# Side chains at the interface of a minibinder and a DUF5666 domain-containing protein

The target, a DUF5666 domain-containing protein: MRRAAPVLLLLAPLLGGCARTTDTFRPRIVVTSPDGGGVSQSRSFTVQGYVLDDQGVTQVTVDGKAIPIKPGSYKIANFAFQAQIEGARGQYTIGARDKAGNKSTLVLPVAVDSTPPAVKVTRFERSGNVIRVTGVATDNSRVTQVIVDGNRLNITPGTRVDFYAETTGSYADLQVVDGAGNVTKLRARQ

The starting design, a 94-residue minibinder: DLLKEKLKAAKEILDILKKNGEDTKTMFAMYNQQKNEYNALKKGEPVYYSNEDGKKEKMTMKELFKEVNVLISFAMEFLTPEDAAKFEDIAKAS

Modelled complex:
Amino acid sequence: MRRAAPVLLLLAPLLGGCARTTDTFRPRIVVTSPDGGGVSQSRSFTVQGYVLDDQGVTQVTVDGKAIPIKPGSYKIANFAFQAQIEGARGQYTIGARDKAGNKSTLVLPVAVDSTPPAVKVTRFERSGNVIRVTGVATDNSRVTQVIVDGNRLNITPGTRVDFYAETTGSYADLQVVDGAGNVTKLRARQ
Amino acid sequence: DLLKEKLKAAKEILDILKKNGEDTKTMFAMYNQQKNEYNALKKGEPVYYSNEDGKKEKMTMKELFKEVNVLISFAMEFLTPEDAAKFEDIAKAS
């Protein structure tokens, strides 16, 4: 702490602002690979991601152990580590710290998933050439894609995804994908 | 919509950097994540991220705007001064 800093430190609580009123943000941790987060068809796989912070990232940890981050501005710190699943599932805790001492954590569940998702058509309606399909996609981990006649629907990924789509013809070809890349196809018809 | 314009600018910057031989893999992953979050929030779908305690917090347009600005600021550091000048107005816009 420098000699000029003591006066500023005494004034910081009195500047009329609360720490809660600043527009600074905490480090944001994002896993970018695998697509389903920590779910893989293999027991050994690489987890990749980044940490974002407007003040600069100073450390990234996995289960409390620091891992390498690329030197530079540190506002964006990419990371990678090797995940290993020994049982049915496991967990990694990813931590990040910034220059201001803020912390964030991401609890990453990891699991092997070789089980394809399931899909059920709950309503199939045809009026002229228009098809209206309502269904439910489920997965033991999470559904990440629902595709109807080659068109990917906008969904919120999860263990259960309710969906509705319109298409044309006499049937609708459904494709459902989970986070590990397992695929189920279903042709819906009256 | 200023956030949409900032996302367009981010992609333009990253395209220039890639053409110039920069390693843009992480920055494009970040751009794609932010674009997906923007599209979800625009449709009224919730987006979540983990907080300090590992619990989910709801993403807001305001918070996403801050994250997009960080990407732009970082990517512009790799541009030539000539190219960076092209994006100064959109980078500063609030």

The site spanned several target strands and their neighboring loops. It mixed nonpolar and aromatic residues, including F25, V30, Y50, L52 and I76, with charged ones such as R26, R28, D54 and K75. The binder faced it with helices 2 and 3 and a pair of strands joined by a loop.

All structures and binding changes described here were predicted by computation, and none was confirmed by measurement. Each design was made by mutating the best binder so far, called the reference, and was compared with it.

## The helices facing target R28, V30 and L52

The first design carried E67L and F74H, both in helix 3, and the predicted result was impaired binding. Binder E67 had formed a salt bridge with target R28 and rested against L52, while binder F74 had lain against target S73 and I76. The variant could not be placed reliably on the target. Losing either the charge pair or the nonpolar ring could have been responsible.

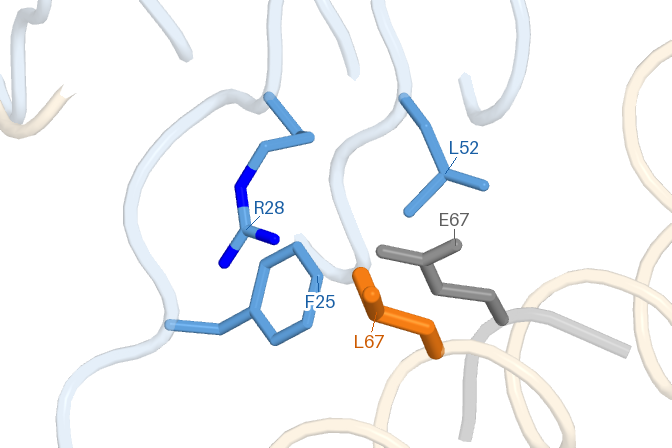
E67L is shown with the old side chain in gray, the new one in orange, and target F25, R28 and L52 in blue. Only one of the repeated predictions is pictured each time, with dashes for its possible hydrogen bonds; the discussion ignores those that don't recur across predictions.

The affinity of the M30F design was estimated to be lower than that of the reference. In helix 2, the methionine had nestled against target Y50, L52 and I76, and with phenylalanine no dependable arrangement emerged. A rigid ring probably needed more room than this spot offered.

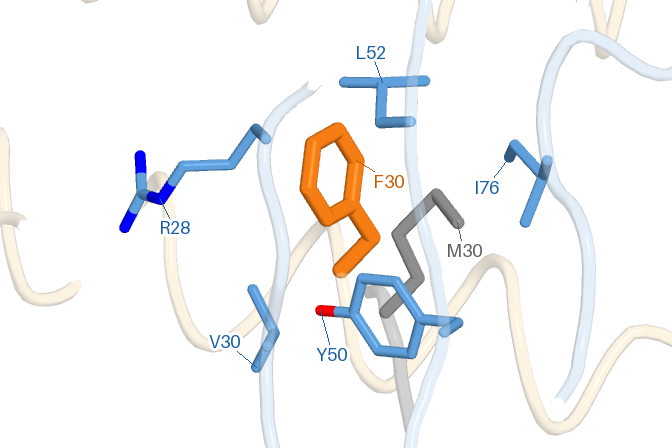
M30F is shown with target R28, V30, Y50, L52 and I76.

With V70T, the modelled interaction kept about the strength of the reference. The valine in helix 3 had touched target F25, L52, D54 and K75. Threonine, similar in shape but polar, instead hydrogen-bonded to target R28, with the binder sitting differently. The tie therefore did not show that threonine suited the original spot, and the starting design remained the reference.

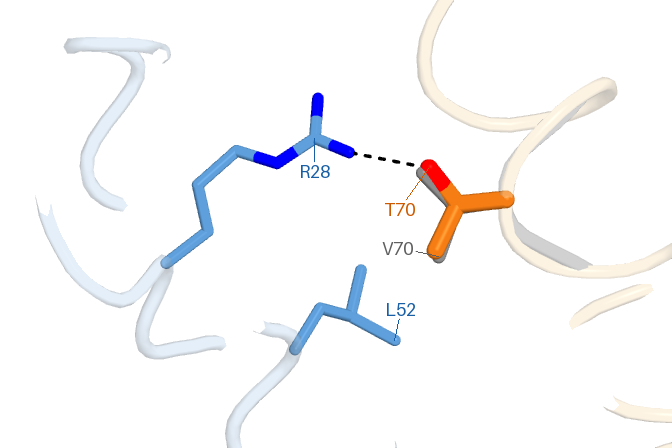
V70T is shown with target R28 and L52, with the old binder laid onto the new pose.

Carrying E63V, the complex was predicted to be more stable than the reference. The glutamate in helix 3 had made no lasting contact, whereas valine leaned on target D23. Binder S50 also gained a hydrogen bond to the backbone of target T105. Removing a negative charge near an aspartate may have eased repulsion. This design became the reference.

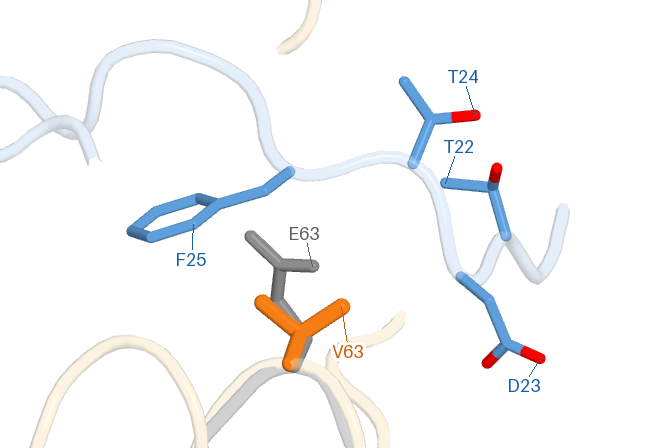
E63V is shown with target T22, D23, T24 and F25, with the old binder laid onto the new pose.

Q33L was predicted to leave the binder far better able to bind the target. Both glutamine and leucine at this helix 2 position lay against target V30, so the partner stayed the same while the chemistry changed. Leucine probably covered the nonpolar valine without the cost of burying a polar amide. The mutation was carried forward alongside E63V.

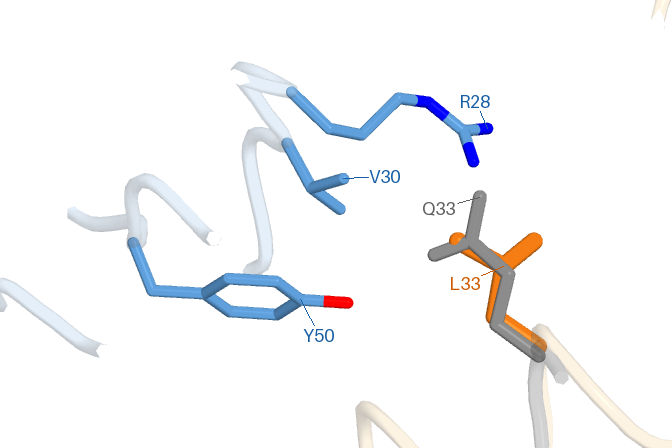
Q33L is shown with target R28, V30 and Y50.

## The binder's strands and nearby positions

The binder bearing Q34V and N51D was expected to stick far worse than the reference. In helix 2, Q34 had only grazed target L52, and valine found no steady partner. In strand 1, residue 51 kept its backbone hydrogen bond with target T105, while elsewhere binder V70 lost contact with target F25. These small shifts did not readily explain so large a loss, and neither mutation could be singled out.

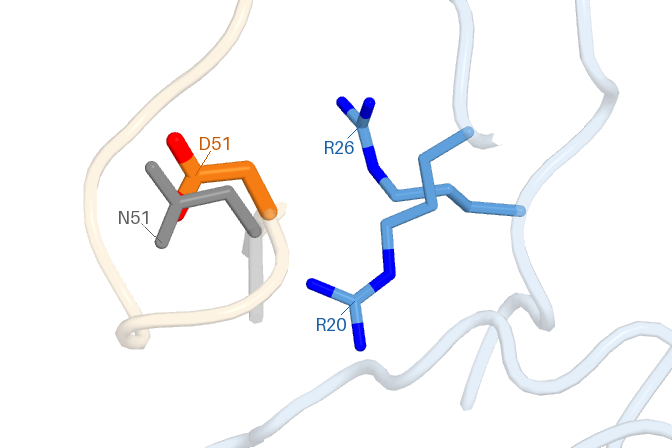
N51D is shown with target R20 and R26.

The binder was next changed by K55V, with no net effect on predicted binding. Neither side chain at this strand 2 position engaged the target steadily. Binder T26 picked up packing against target N78 without evident benefit, and the mutation was not kept.

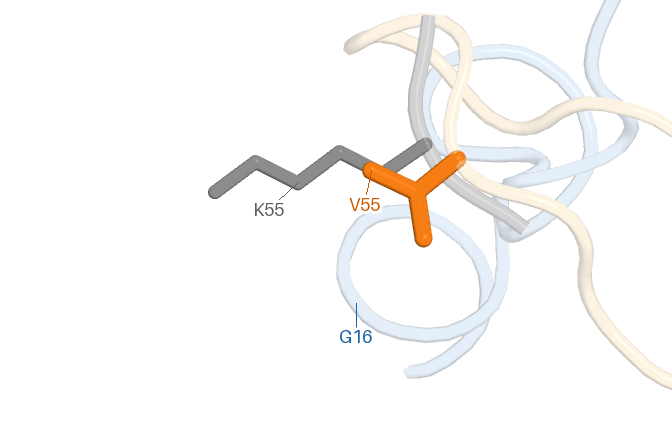
K55V is shown with target G16.

## Helix 3 and the loop between the strands

The estimated affinity of the S73D design was close to that of the reference. Binder S73 had just brushed target K75, and aspartate made no persistent contact. Placing an acid near a lysine did not by itself produce a salt bridge, and serine stayed.

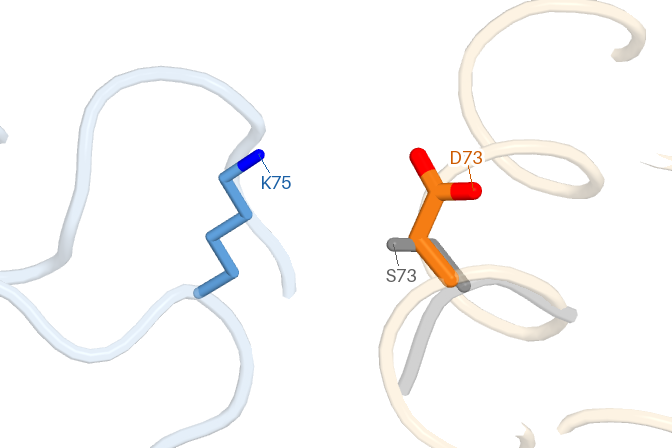
S73D is shown with target K75.

The computed interaction of the K66E design roughly matched the reference in strength. Both lysine and glutamate rested on target F25, and binder T26 again gained packing against target N78. The contact with F25 plausibly used the hydrocarbon part of either side chain, making charge unimportant. The reference was unchanged.

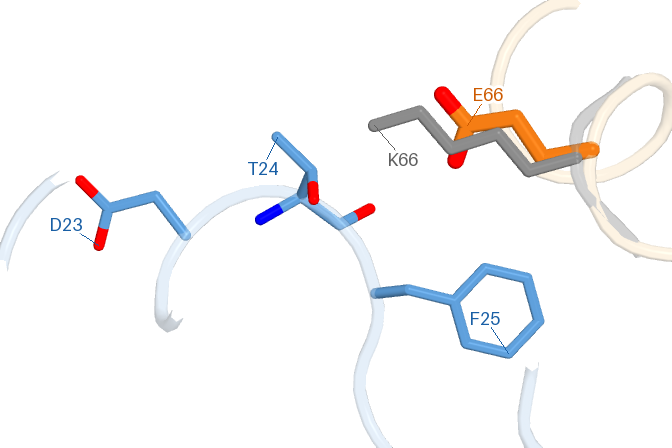
K66E is shown with target D23, T24 and F25.

With E67K, the modelled complex appeared far less stable than the reference. The glutamate had paired with target R28 while touching F25 and L52, and the lysine variant had no trustworthy placement. A positive charge would be expected to repel the arginine. Together with the earlier design containing E67L, this suggested a need for the acid.

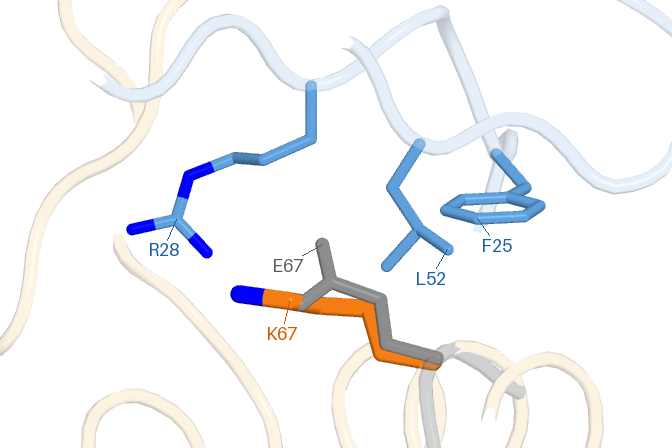
E67K is shown laid onto the earlier design's pose, with target F25, R28 and L52.

D53A was predicted to leave the binder about as able to bind as before. This binder loop residue only skimmed target T105, whether as aspartate or alanine, so its side chain seemed to contribute little. The mutation was set aside.

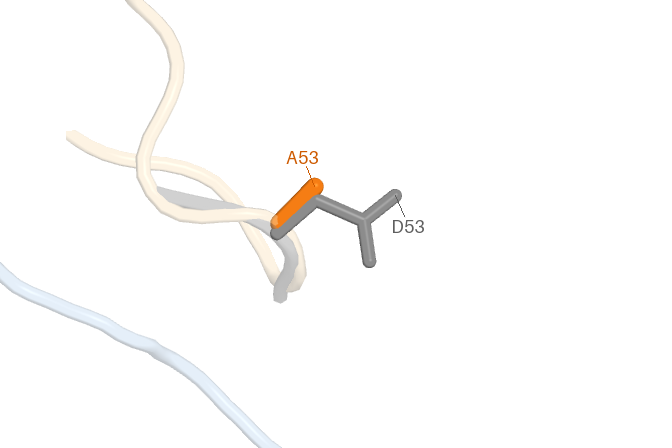
D53A is shown with no target residue near enough to draw.

The binder bearing V70S was computed to hold the target far worse than the reference. Valine had fitted among target F25, L52, D54 and K75, and serine gave no convincing binding arrangement. Serine is polar like threonine but lacks its branched shape, so the loss of bulk and nonpolar surface was a likely cause.

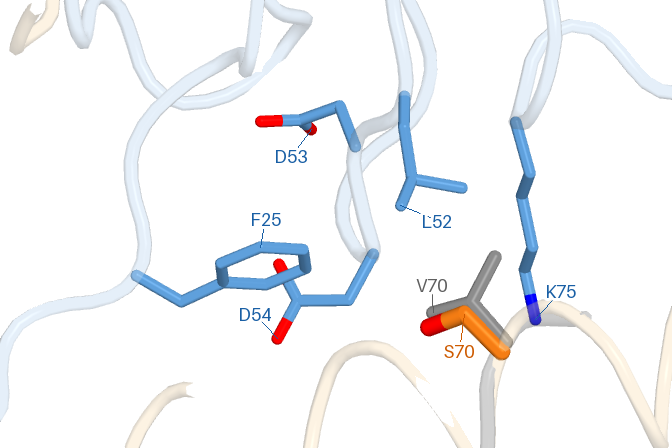
V70S is shown laid onto the earlier design's pose, with target F25, L52, D53, D54 and K75.

## Around target Y50, F25 and K75

T26K and K56M were introduced together, and a large impairment of binding was predicted. Binder T26, in helix 2, had lain against target Y50 and hydrogen-bonded to N78, whereas binder K56, in strand 2, had no regular partner. The variant's position on the target was uncertain. The old contacts made T26K the likelier cause, but it was not tested alone.

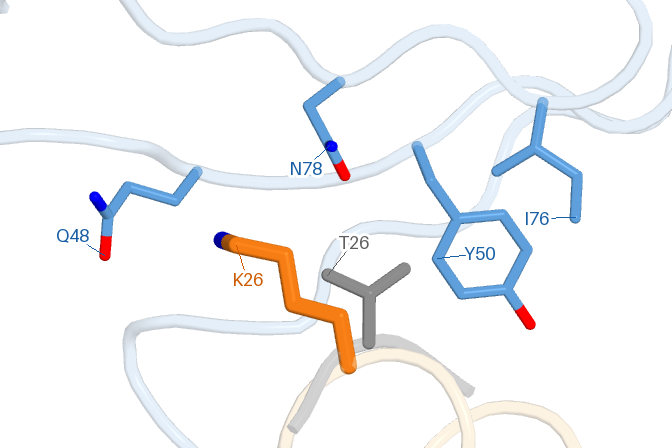
T26K is shown laid onto the earlier design's pose, with target Q48, Y50, I76 and N78.

The design with M30A and K66D had a higher estimated affinity than the reference. Alanine kept methionine's contact with target Y50 but gave up L52 and I76, while residue 66 stayed against target F25. Elsewhere, binder T26 gained packing against target N78, binder F74 reached target K75, and binder E77 formed a salt bridge with that lysine. A smaller residue 30 may have let the helices settle closer, consistent with the M30F result, although neither mutation was isolated. Both entered the reference.

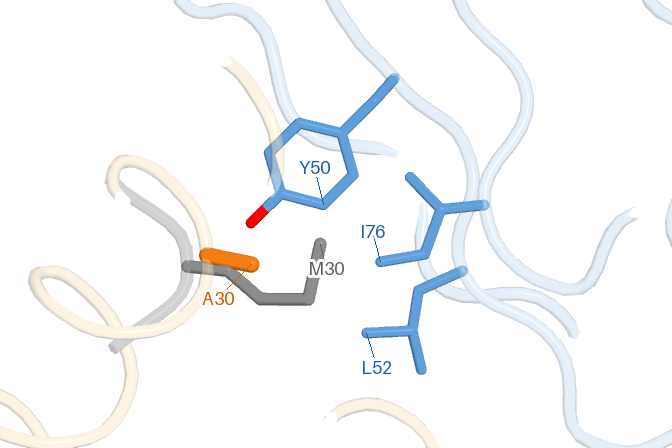
M30A is shown with target Y50, L52 and I76.

With V70D, the modelled interaction lost a great deal of strength against the reference. Valine had contacted target F25, L52, D53 and D54, and the aspartate variant could not be positioned with confidence. A carboxylate was probably poorly suited both to the nonpolar neighbors and to the acidic ones.

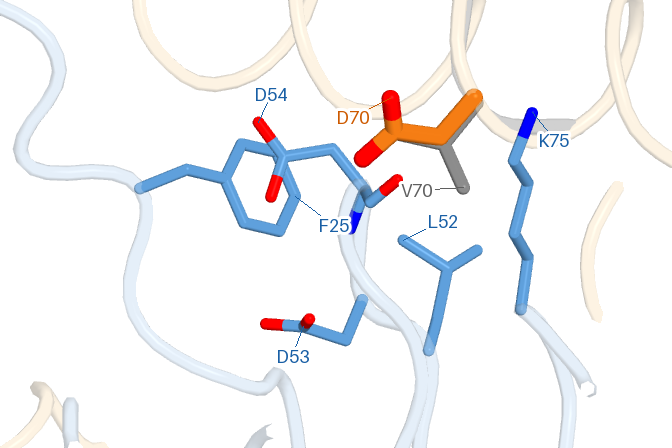
V70D is shown laid onto the earlier design's pose, with target F25, L52, D53, D54 and K75.

Carrying Q34L and D66Y, the predicted complex was about as stable as the reference. Residue 34 traded a glancing contact with target L52 for one with R28. Tyrosine at 66 kept target F25, reached target D54 and hydrogen-bonded to its backbone. Binder K62 and V63 gained contact with F25 as E67 and V70 lost it, and binder S50 lost its hydrogen bond to target T105. Gains and losses may have cancelled, and neither mutation was kept.

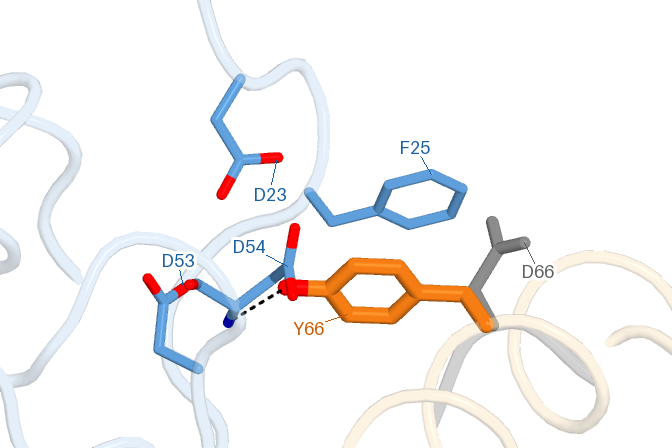
D66Y is shown with target D23, F25, D53 and D54.

E77K was expected to leave the binder far less able to bind than the reference. This helix 3 glutamate had formed the salt bridge with target K75, and no reliable complex emerged with lysine in its place. The reversal presumably turned attraction into repulsion.

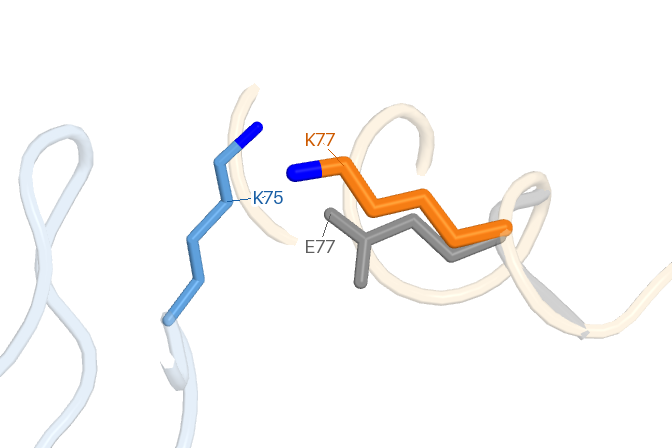
E77K is shown laid onto the earlier design's pose, with target K75.

## The whole interface

The best design combined M30A, Q33L, E63V and K66D, and was predicted to bind far better than the start, with a confidently modelled interface.

Its sequence: DLLKEKLKAAKEILDILKKNGEDTKTMFAAYNLQKNEYNALKKGEPVYYSNEDGKKEKMTMKVLFDEVNVLISFAMEFLTPEDAAKFEDIAKAS

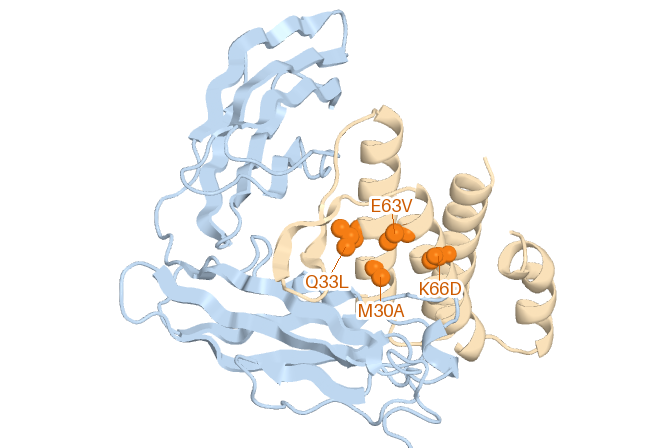
The final complex is shown with the target in pale blue, the binder in pale orange, and side chains that differ from the start as orange spheres.

The predictions favored nonpolar binder residues over the nonpolar parts of the site: leucine at 33 against target V30, and valine at 70 against target F25 and L52. They also favored glutamates at binder 67 and 77, opposite target R28 and K75. Valine was preferred to glutamate at 63, though its contact with target D23 did not persist in the final complex. Paired mutations gave more tentative support to a small residue at 30 and threonine at 26, both beside target Y50.

The final interface also retained backbone pairing between binder N51 and target T105, and salt bridges from binder E37 and E57 to target R28 and R26, although those acids were never varied. Binder positions 53, 55, 66 and 73 tolerated change. The predictions argued against lysine opposite the target's basic residues, a bulky ring at 30, serine or aspartate at 70, and the combination of Q34V with N51D.